# Shaping a nanobody against a HicA family toxin

The target, a type II toxin-antitoxin system HicA family toxin from Bacillales (possibly one domain of it): MSRIEKKFEKIIRSPDNTDWRELETLIKYYGCQVKEGRSHKIVFHKIRNRPLTISVHGGKVKTVYVKEIIKLIEEIREEDNYD

The starting nanobody (VHH): QVQLVESGGGLVQAGDSLRLSCAASGRTLIFIYMGWFRQAPGKERERVASIGLLGDRIDYADSVKGRFTISRDNAKRTLYLQMNTLKPEDTAVYYCAAKGPSGKTYWGQGTQVTVSS

Folding the sequences together gives this model.
């Protein structure tokens, strides 16, 4: 099992209070860019017109934002060929 | 190793219903997307329906909208296709497909669905 598969599964199995650094590594693998805001991270991907804003508290990300990232990853993989 | 196995195909009359299942076996892997494809003789394989990991991102081919319902059970690693109001033009080999986190796609061997008039 590849490193990205393991990281994805770890996050999906226990999404509550996910480590931001773990999540950041995952989304960069999928082609996202991340900019720092004051109390949040701004996540860009070319597939979307608007960035996704993620609140991070003590290096942790709440489940609601992890689910938003999963939705983005679904969109990215939907654009991939099934070949 | 990951294997996808379809079941539930068969010969039915127009207007009947069938429920297809696709069970994943082998190495535990979470699929970002799962879907059903079909191929009739002499035709290109076409997407029938797809469903995302969270179960709220669902898409259907126009030809099956309102008649077919895709669903997935992540705990059982199983994908379903409820096919209602079947028509002779739905006759095809139906394939299960799943896409892992790395983008690798896994395919089943297919199950035959035949709808007689």
């Amino acid at each position: 099992m590849s490193r990205i598969e393991k990281k994805f599964e770890k996050i999906i199995r226990s999404p509550d209070n996910t480590d931001w650094r773990e999540l950041e590594t995952l989304i960069k693998y999928y082609g996202c860019q991340v900019k720092e805001g004051r109390s949040h991270k701004i996540v860009f991907h070319k597939i979307r017109n608007r960035p996704l804003t993620i609140s991070v508290h003590g290096g942790k990300v709440k489940t609601v934002y992890v689910k938003e990232i999963i939705k983005l990853i679904e969109e990215i993989r939907e654009e991939d060929n099934y070949d | 190793q990951v294997q996808l196995v379809e079941s539930g195909g068969g010969l039915v009359q127009a207007g009947d219903s069938l429920r297809l299942s696709c069970a994943a076996s082998g190495r535990t892997l979470i699929f970002i997307y799962m879907g059903w494809f079909r191929q009739a003789p002499g035709k290109e394989r076409e997407r029938v329906a797809s469903i995302g990991l969270l179960g709220d991102r669902i898409d259907y081919a126009d030809s099956v909208k309102g008649r077919f319902t895709i669903s997935r059970d992540n705990a059982k690693r199983t994908l379903y296709l409820q096919m209602n109001t079947l028509k002779p033009e739905d006759t095809a080999v139906y394939y299960c497909a799943a896409k892992g986190p790395s983008g690798k796609t896994y395919w089943g061997q297919g199950t035959q669905v035949t709808v007689s008039s």

The site on the target is largely helical. It combines nonpolar residues (F8, I12, I70, I73) with charged ones (E5, K71, E74, E75, R77, E78) and takes in a C-terminal loop carrying Y82. Nanobody positions are numbered sequentially along the chain.

Every structure and binding outcome here is computed rather than measured. Each trial makes substitutions in the binder and is compared with the reference, the best design up to that point.

## Trial 1: I32M

Problem: Binder I32, in CDR1, rests against target F8, Y30, I73, E74 and R77. In which direction does I32M push predicted binding?

Solution: Sharply downward, so the starting design remains the reference. No reliable complex is predicted. This partly nonpolar spot may suit compact, branched isoleucine better than long, flexible methionine.

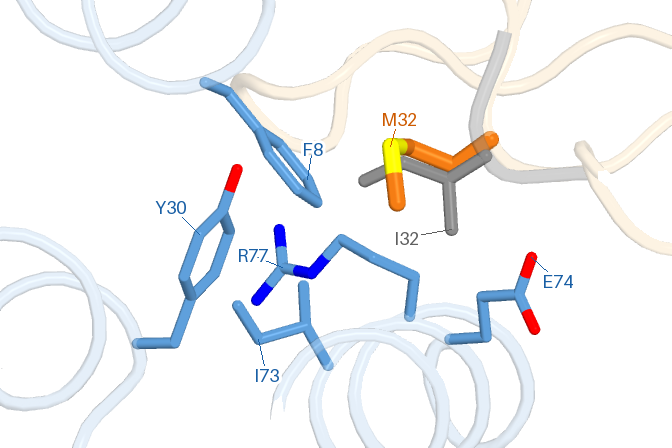
I32M with target F8, Y30, I73, E74 and R77; close-ups show the old side chain gray, the new one orange and target residues blue. These views use one predicted model apiece and draw its polar contacts as dashes; the text counts only contacts that most of the models share.

## Trial 2: Y33V

Problem: Binder Y33, in CDR1, touches target E74 and E78 and hydrogen-bonds to E78. Could Y33V give the binder a tighter predicted hold?

Solution: Yes, a much tighter one, and this becomes the reference. V33 touches target E74, R77 and E78. Binder S50 now hydrogen-bonds to E78, while A97 and K99 reach target Y82 and D80, respectively. Removing the ring probably lets the surfaces settle together, outweighing lost contacts such as binder R57's salt bridge to target E78.

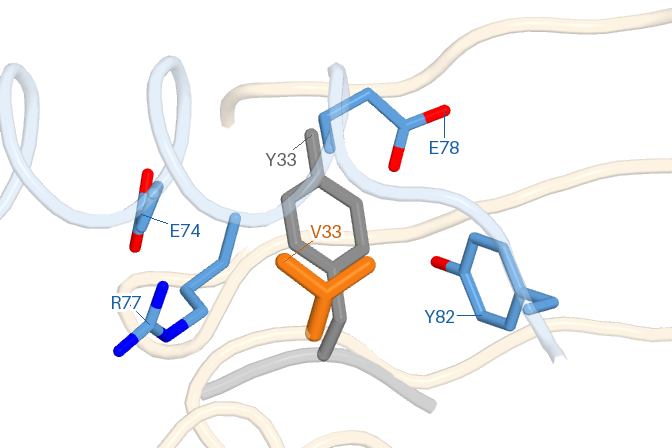
Y33V with target E74, R77, E78 and Y82.

## Trial 3: V33M

Problem: Binder V33 lies against target E74, R77 and E78. Assess whether the V33M variant is likely to gain or lose affinity.

Solution: It is predicted to lose affinity, and V33 stays. Methionine keeps target E74 and E78 but misses R77, and binder R27 and L29 lose contact with target E5. The longer side chain may shift CDR1 out of place.

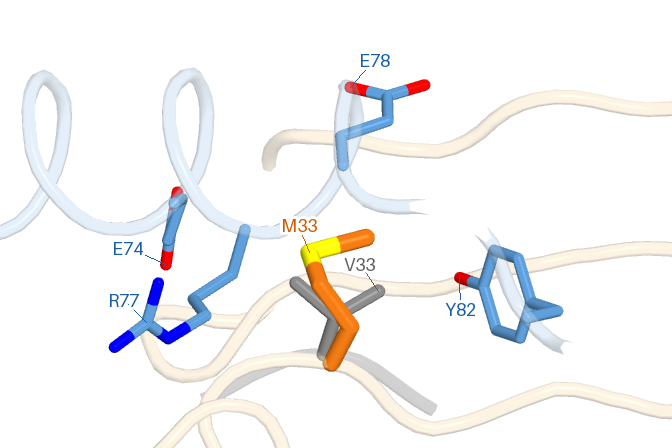
V33M with target E74, R77, E78 and Y82.

## Trial 4: S102W

Problem: Binder S102, in CDR3, makes a backbone hydrogen bond to target R77. In which direction does S102W push modelled binding?

Solution: Steeply downward, so serine is kept. No dependable binding arrangement emerges. Tryptophan may simply be too bulky where the loop runs so close to the target.

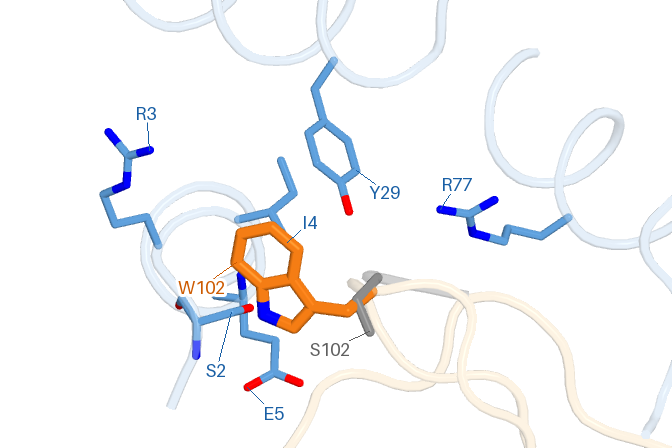
S102W laid onto the reference's pose, with target S2, R3, I4, E5, Y29 and R77.

## Trial 5: I32Q

Problem: In the reference, binder I32 contacts target F8, I73, E74 and R77. Could I32Q tighten the predicted hold?

Solution: No, the hold is looser, and I32 stays. Glutamine hydrogen-bonds to target Y30 and R77 but loses E74, and binder V33 loses target E78. Both glutamine and methionine are longer than isoleucine and unbranched near the backbone, suggesting that shape matters more here than extra hydrogen bonds.

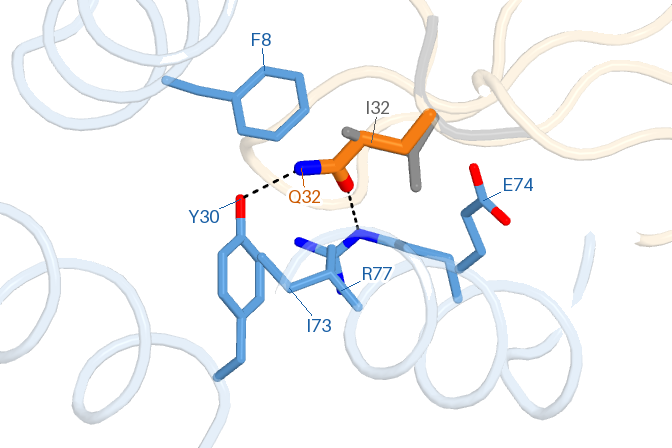
I32Q with target F8, Y30, I73, E74 and R77.

## Trial 6: L29Y, I32L, R57T and P101F

Problem: Binder L29 touches target E5, I32 the patch around F8, and R57 (CDR2) E74 and E75. Binder P101 (CDR3) meets target I4, E5 and F8, with backbone hydrogen bonds to Y30 and R77. Assess whether the L29Y, I32L, R57T, P101F variant is likely to gain or lose affinity.

Solution: A large loss is predicted, and none is kept. The complex cannot be modelled with confidence. Replacing proline may unsettle CDR3's hydrogen-bonding backbone, but no single substitution can be blamed.

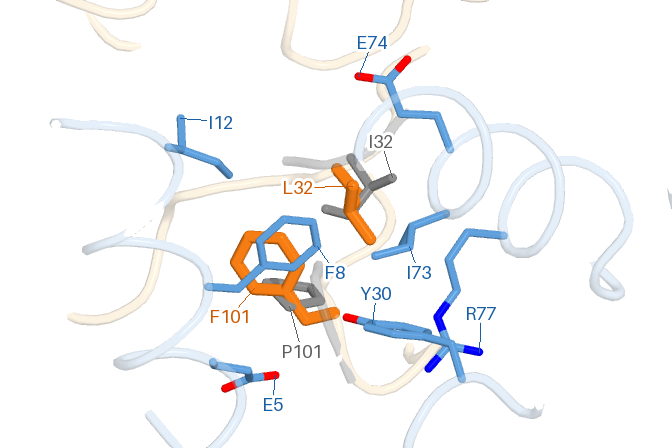
P101F and I32L with target E5, F8, I12, Y30, I73, E74 and R77.

## Trial 7: L54E, K99D, S102Y and G103E

Problem: Binder L54 (CDR2) lies along target K67, I70 and K71. In CDR3, K99 contacts target R77, D80, N81 and Y82, S102 hydrogen-bonds to R77, and G103 grazes it. In which direction do L54E, K99D, S102Y and G103E push predicted binding?

Solution: Far downward, leaving the reference unchanged. No trustworthy placement is found. Three new carboxylates may be poorly tolerated by an already acidic site, and tyrosine may crowd position 102.

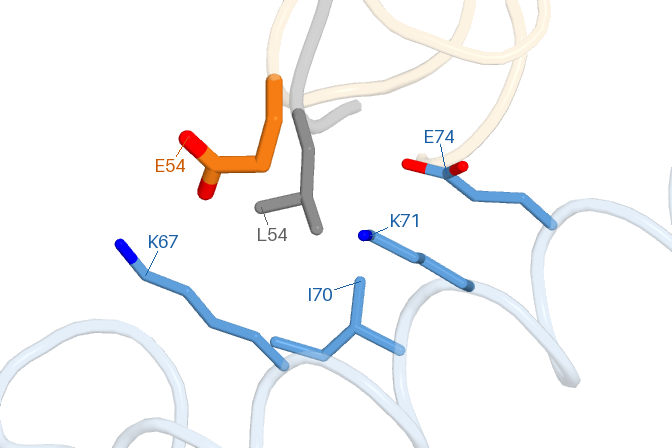
L54E laid onto the reference's pose, with target K67, I70, K71 and E74.

## Trial 8: S50G

Problem: Binder S50, in CDR2, hydrogen-bonds to target E78. Could S50G give a tighter modelled hold?

Solution: No, the hold stays similar, and the reference keeps serine. Glycine makes no lasting contact, and binder V33 and D56 lose their touch on target E78 and salt bridge to K71, respectively. Binder W107 gains a hydrogen bond to the backbone of target Y82. The serine's bond appears dispensable.

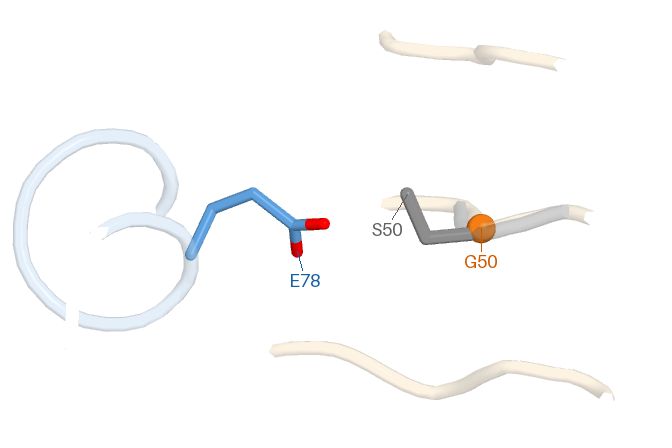
S50G with target E78.

## Trial 9: G52A

Problem: Binder G52, in CDR2, only brushes target E74. Assess whether the G52A variant is likely to gain or lose affinity.

Solution: Likely neither; predicted affinity holds about level, and G52 stays. Alanine and binder L54 now press against target E74, but binder V33 loses that contact and D56 loses its salt bridge to target K71. The methyl group seems to fit while merely redistributing contacts.

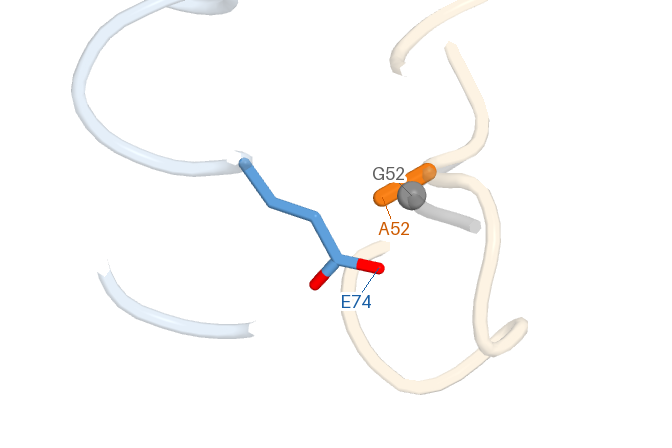
G52A with target E74.

## Trial 10: L54I, D56G, G100D and G103L

Problem: Binder L54 touches target K67, I70 and K71, and D56 forms a salt bridge with K71. Binder G100 and G103 skim target R77. In which direction do L54I, D56G, G100D and G103L push computed binding?

Solution: Strongly downward, and all are discarded. I54 touches target I12 and I70, and L103 reaches target Y29, Y30 and R77. However, the K71 salt bridge disappears, D100 sits near the like charge of target E5, and binder P101 loses its hydrogen bond to R77. These costs plausibly outweigh the added packing.

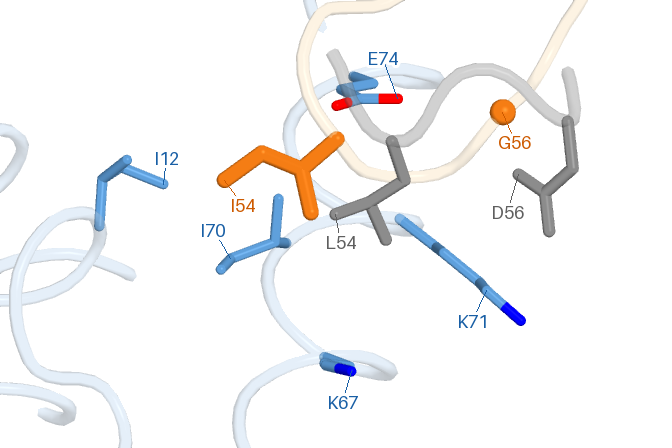
L54I and D56G with target I12, K67, I70, K71 and E74.

## Trial 11: V33D

Problem: Binder V33 is in contact with target E74, R77 and E78. Could V33D tighten the predicted hold?

Solution: No, it is far looser, and valine remains. No convincing complex forms in the prediction. Aspartate is close to valine in size but would put negative charge beside two target glutamates. With tyrosine and methionine also trailing valine, the position seems to need something both small and uncharged.

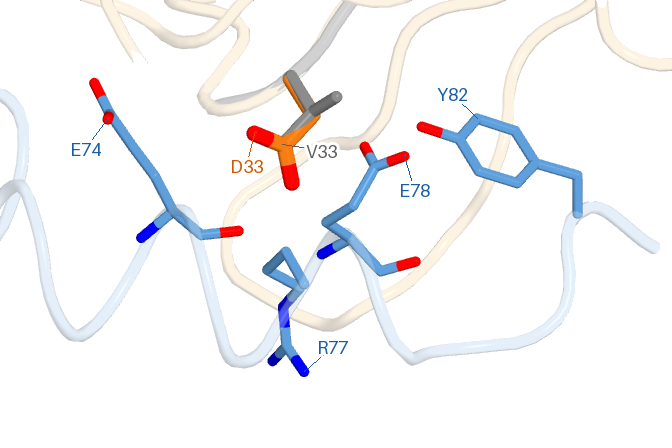
V33D laid onto the reference's pose, with target E74, R77, E78 and Y82.

## Trial 12: L29V

Problem: Binder L29, in CDR1, leans on target E5. Assess whether the L29V variant is likely to gain or lose affinity.

Solution: It is predicted to gain affinity and becomes the reference. Valine still touches target E5, and binder W107 gains a hydrogen bond to the backbone of target Y82. That bond also appeared with I32Q and S50G without improvement, so the contacts do not explain the gain.

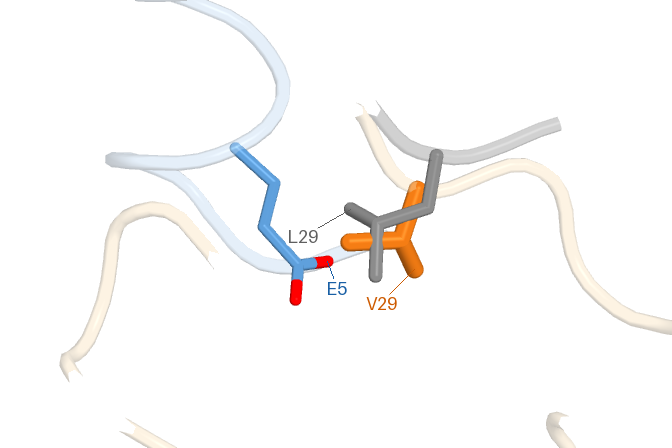
L29V with target E5.

## Trial 13: T28D, F31L, D56E and G100T

Problem: In CDR1, binder T28 grazes target M1 and F31 has no consistent contact. Binder D56 pairs with target K71 but lies near acidic E74, and G100 skims target R77. In which direction do T28D, F31L, D56E and G100T push predicted binding?

Solution: Upward, and all four enter the reference. D28 and L31 add no contacts. E56 keeps the salt bridge, lies against target K71 and is no longer close to E74. Binder T100 and S102 both hydrogen-bond to target E5. Better charge placement and these bonds may explain the gain, though no substitution is tested alone.

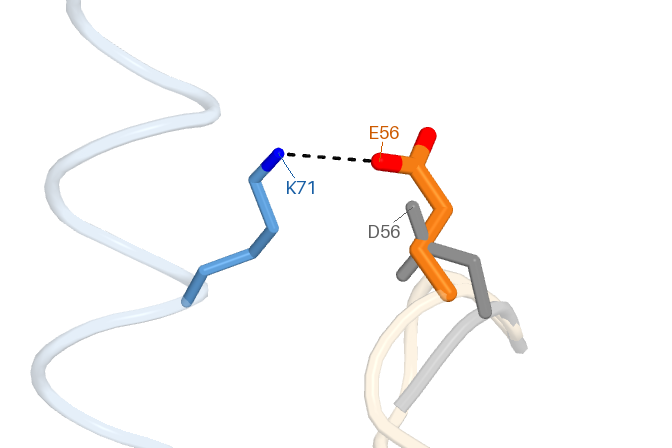
D56E with target K71.

## Trial 14: R27M, R57K, P101R and S102H

Problem: Binder R27 (CDR1) and R57 form salt bridges with target E5 and E75, respectively. Binder P101 touches target E5 and F8, and S102 hydrogen-bonds to E5 and R77. Could R27M, R57K, P101R and S102H give a tighter predicted hold?

Solution: No, a much looser one, so the reference stands. The binder finds no well-defined position. Removing R27's charge while enlarging two closely fitted CDR3 residues may dismantle the network around target E5.

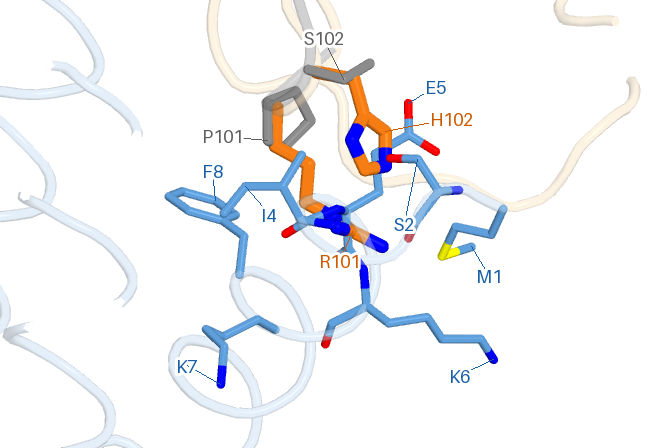
P101R and S102H laid onto the reference's pose, with target M1, S2, I4, E5, K6, K7 and F8.

## Trial 15: G52P, L53P, L54F and R57H

Problem: In CDR2, binder G52 brushes target E74, L53 covers F8 and I12, L54 meets K67 and I70, and R57 pairs with E75. Both leucines hydrogen-bond to target E74 through their backbones. Assess whether the G52P, L53P, L54F, R57H variant is likely to gain or lose affinity.

Solution: It is predicted to lose heavily and is dropped. The modelled complex is too uncertain to read. Proline lacks a backbone NH to offer target E74, and two in succession could reshape the loop, though the other substitutions may contribute.

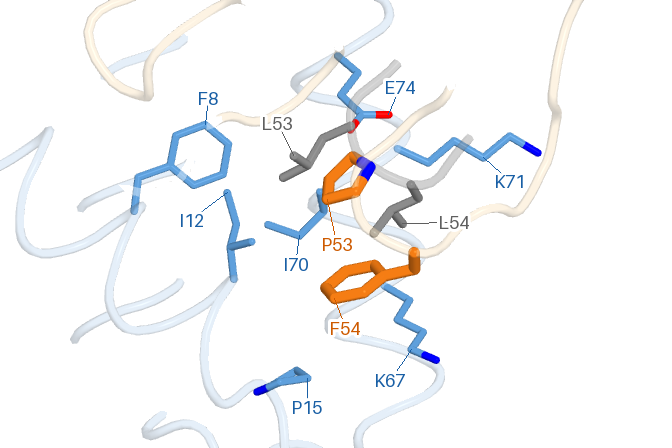
L54F and L53P with target F8, I12, P15, K67, I70, K71 and E74.

## Trial 16: I32Y, V33E, S102V and T105L

Problem: Binder I32 sits against target F8, I73, E74 and R77, and V33 against E74 and E78. In CDR3, S102 hydrogen-bonds to target E5 and R77, and T105 touches Y82. In which direction do I32Y, V33E, S102V and T105L push modelled binding?

Solution: Sharply downward, and none is carried forward. No credible complex results. Glutamate at 33 probably meets the repulsion inferred for aspartate, while tyrosine may overfill position 32 and valine removes S102's hydroxyl.

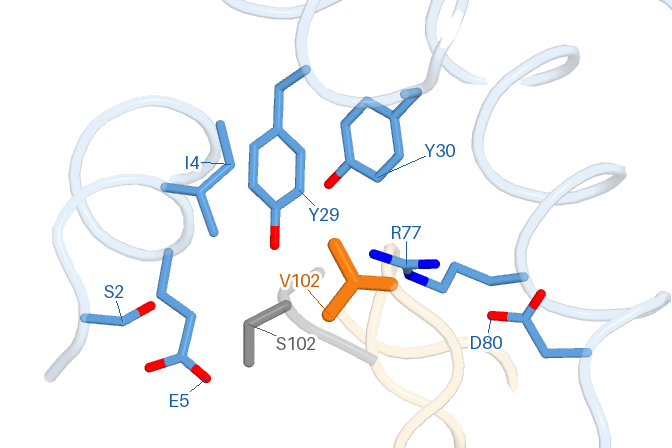
S102V laid onto the reference's pose, with target S2, I4, E5, Y29, Y30, R77 and D80.

## Trial 17: V29F, V33Y, R57Q and P101V

Problem: Binder V29 touches target E5, V33 meets E74 and E78, R57 pairs with E75, and P101 rests on E5 and F8. Could V29F, V33Y, R57Q and P101V tighten the computed hold?

Solution: No, it is far looser, and the reference is retained. The binder's placement becomes unreliable. The set puts rings at two positions where shrinking helped and removes a charge and a proline, so several causes are plausible.

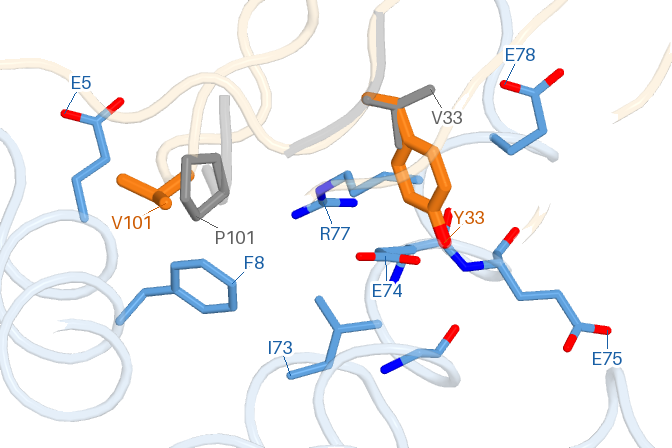
P101V and V33Y laid onto the reference's pose, with target E5, F8, K71, I73, E74, E75, R77 and E78.

## Trial 18: K99I

Problem: Binder K99 lies against target R77, D80 and Y82 and hydrogen-bonds to the backbone of N81. Assess whether the K99I variant is likely to gain or lose affinity.

Solution: It is predicted to lose affinity, so lysine stays. Isoleucine touches target R77, N81 and Y82 but gives up D80 and the hydrogen bond. Despite some new bonds elsewhere, binder I32 loses target I73 and E74, and L54 loses its backbone bond to E74. Lysine's reach and amine may help keep the whole binder seated.

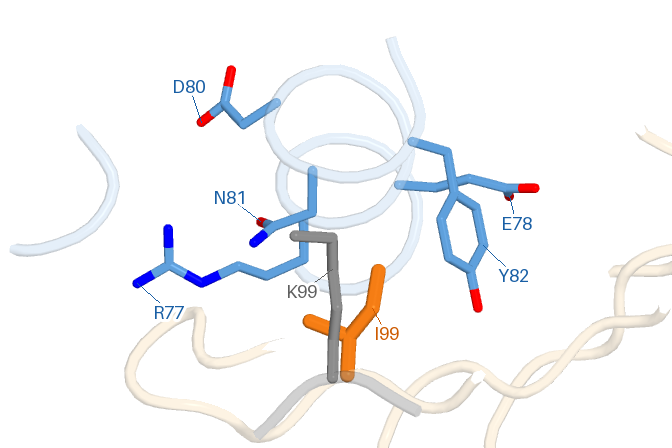
K99I with target R77, E78, D80, N81 and Y82.

## The resulting design

The best design is the trial 13 variant, carrying T28D, L29V, F31L, Y33V, D56E and G100T. Its interface is modelled confidently, and it is predicted to bind far better than the start.

Its sequence: QVQLVESGGGLVQAGDSLRLSCAASGRDVILIVMGWFRQAPGKERERVASIGLLGERIDYADSVKGRFTISRDNAKRTLYLQMNTLKPEDTAVYYCAAKTPSGKTYWGQGTQVTVSS

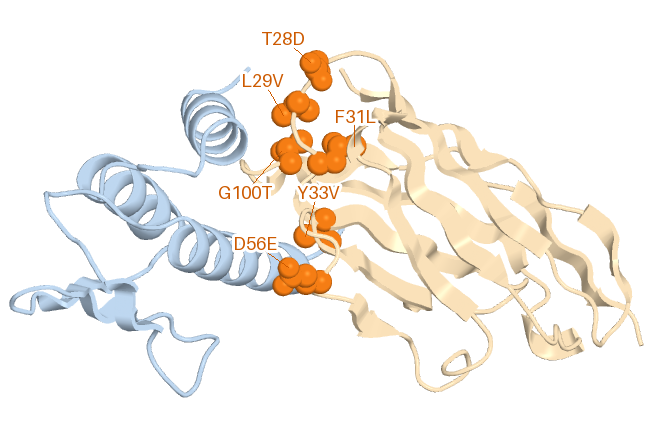
The whole final complex, with the target pale blue, the binder pale orange and side chains that differ from the start as orange spheres.

## What this target wants from a binder

The predictions favor a nonpolar center, with binder I30, I32, L53 and P101 around target F8. Isoleucine is the preferred shape at 32. Position 33 does best with small, uncharged valine, and valine also beats leucine at 29.

Around that center, the favored design matches the target's polar groups. Binder R27, T100 and S102 engage target E5, the backbones of binder L53 and L54 bond to target E74, and binder E56 and R57 pair with target K71 and E75. Binder K99 reaches the target's C-terminal loop, where Y82 rests against binder F37, A97, T105 and W107. Binder positions 50 and 52 tolerate the small changes tried.

The predictions disfavor long or acidic side chains at 33, methionine or glutamine at 32, tryptophan at 102 and isoleucine at 99. Replacing P101 or putting prolines in CDR2 also looks risky, although that evidence comes only from combined substitutions.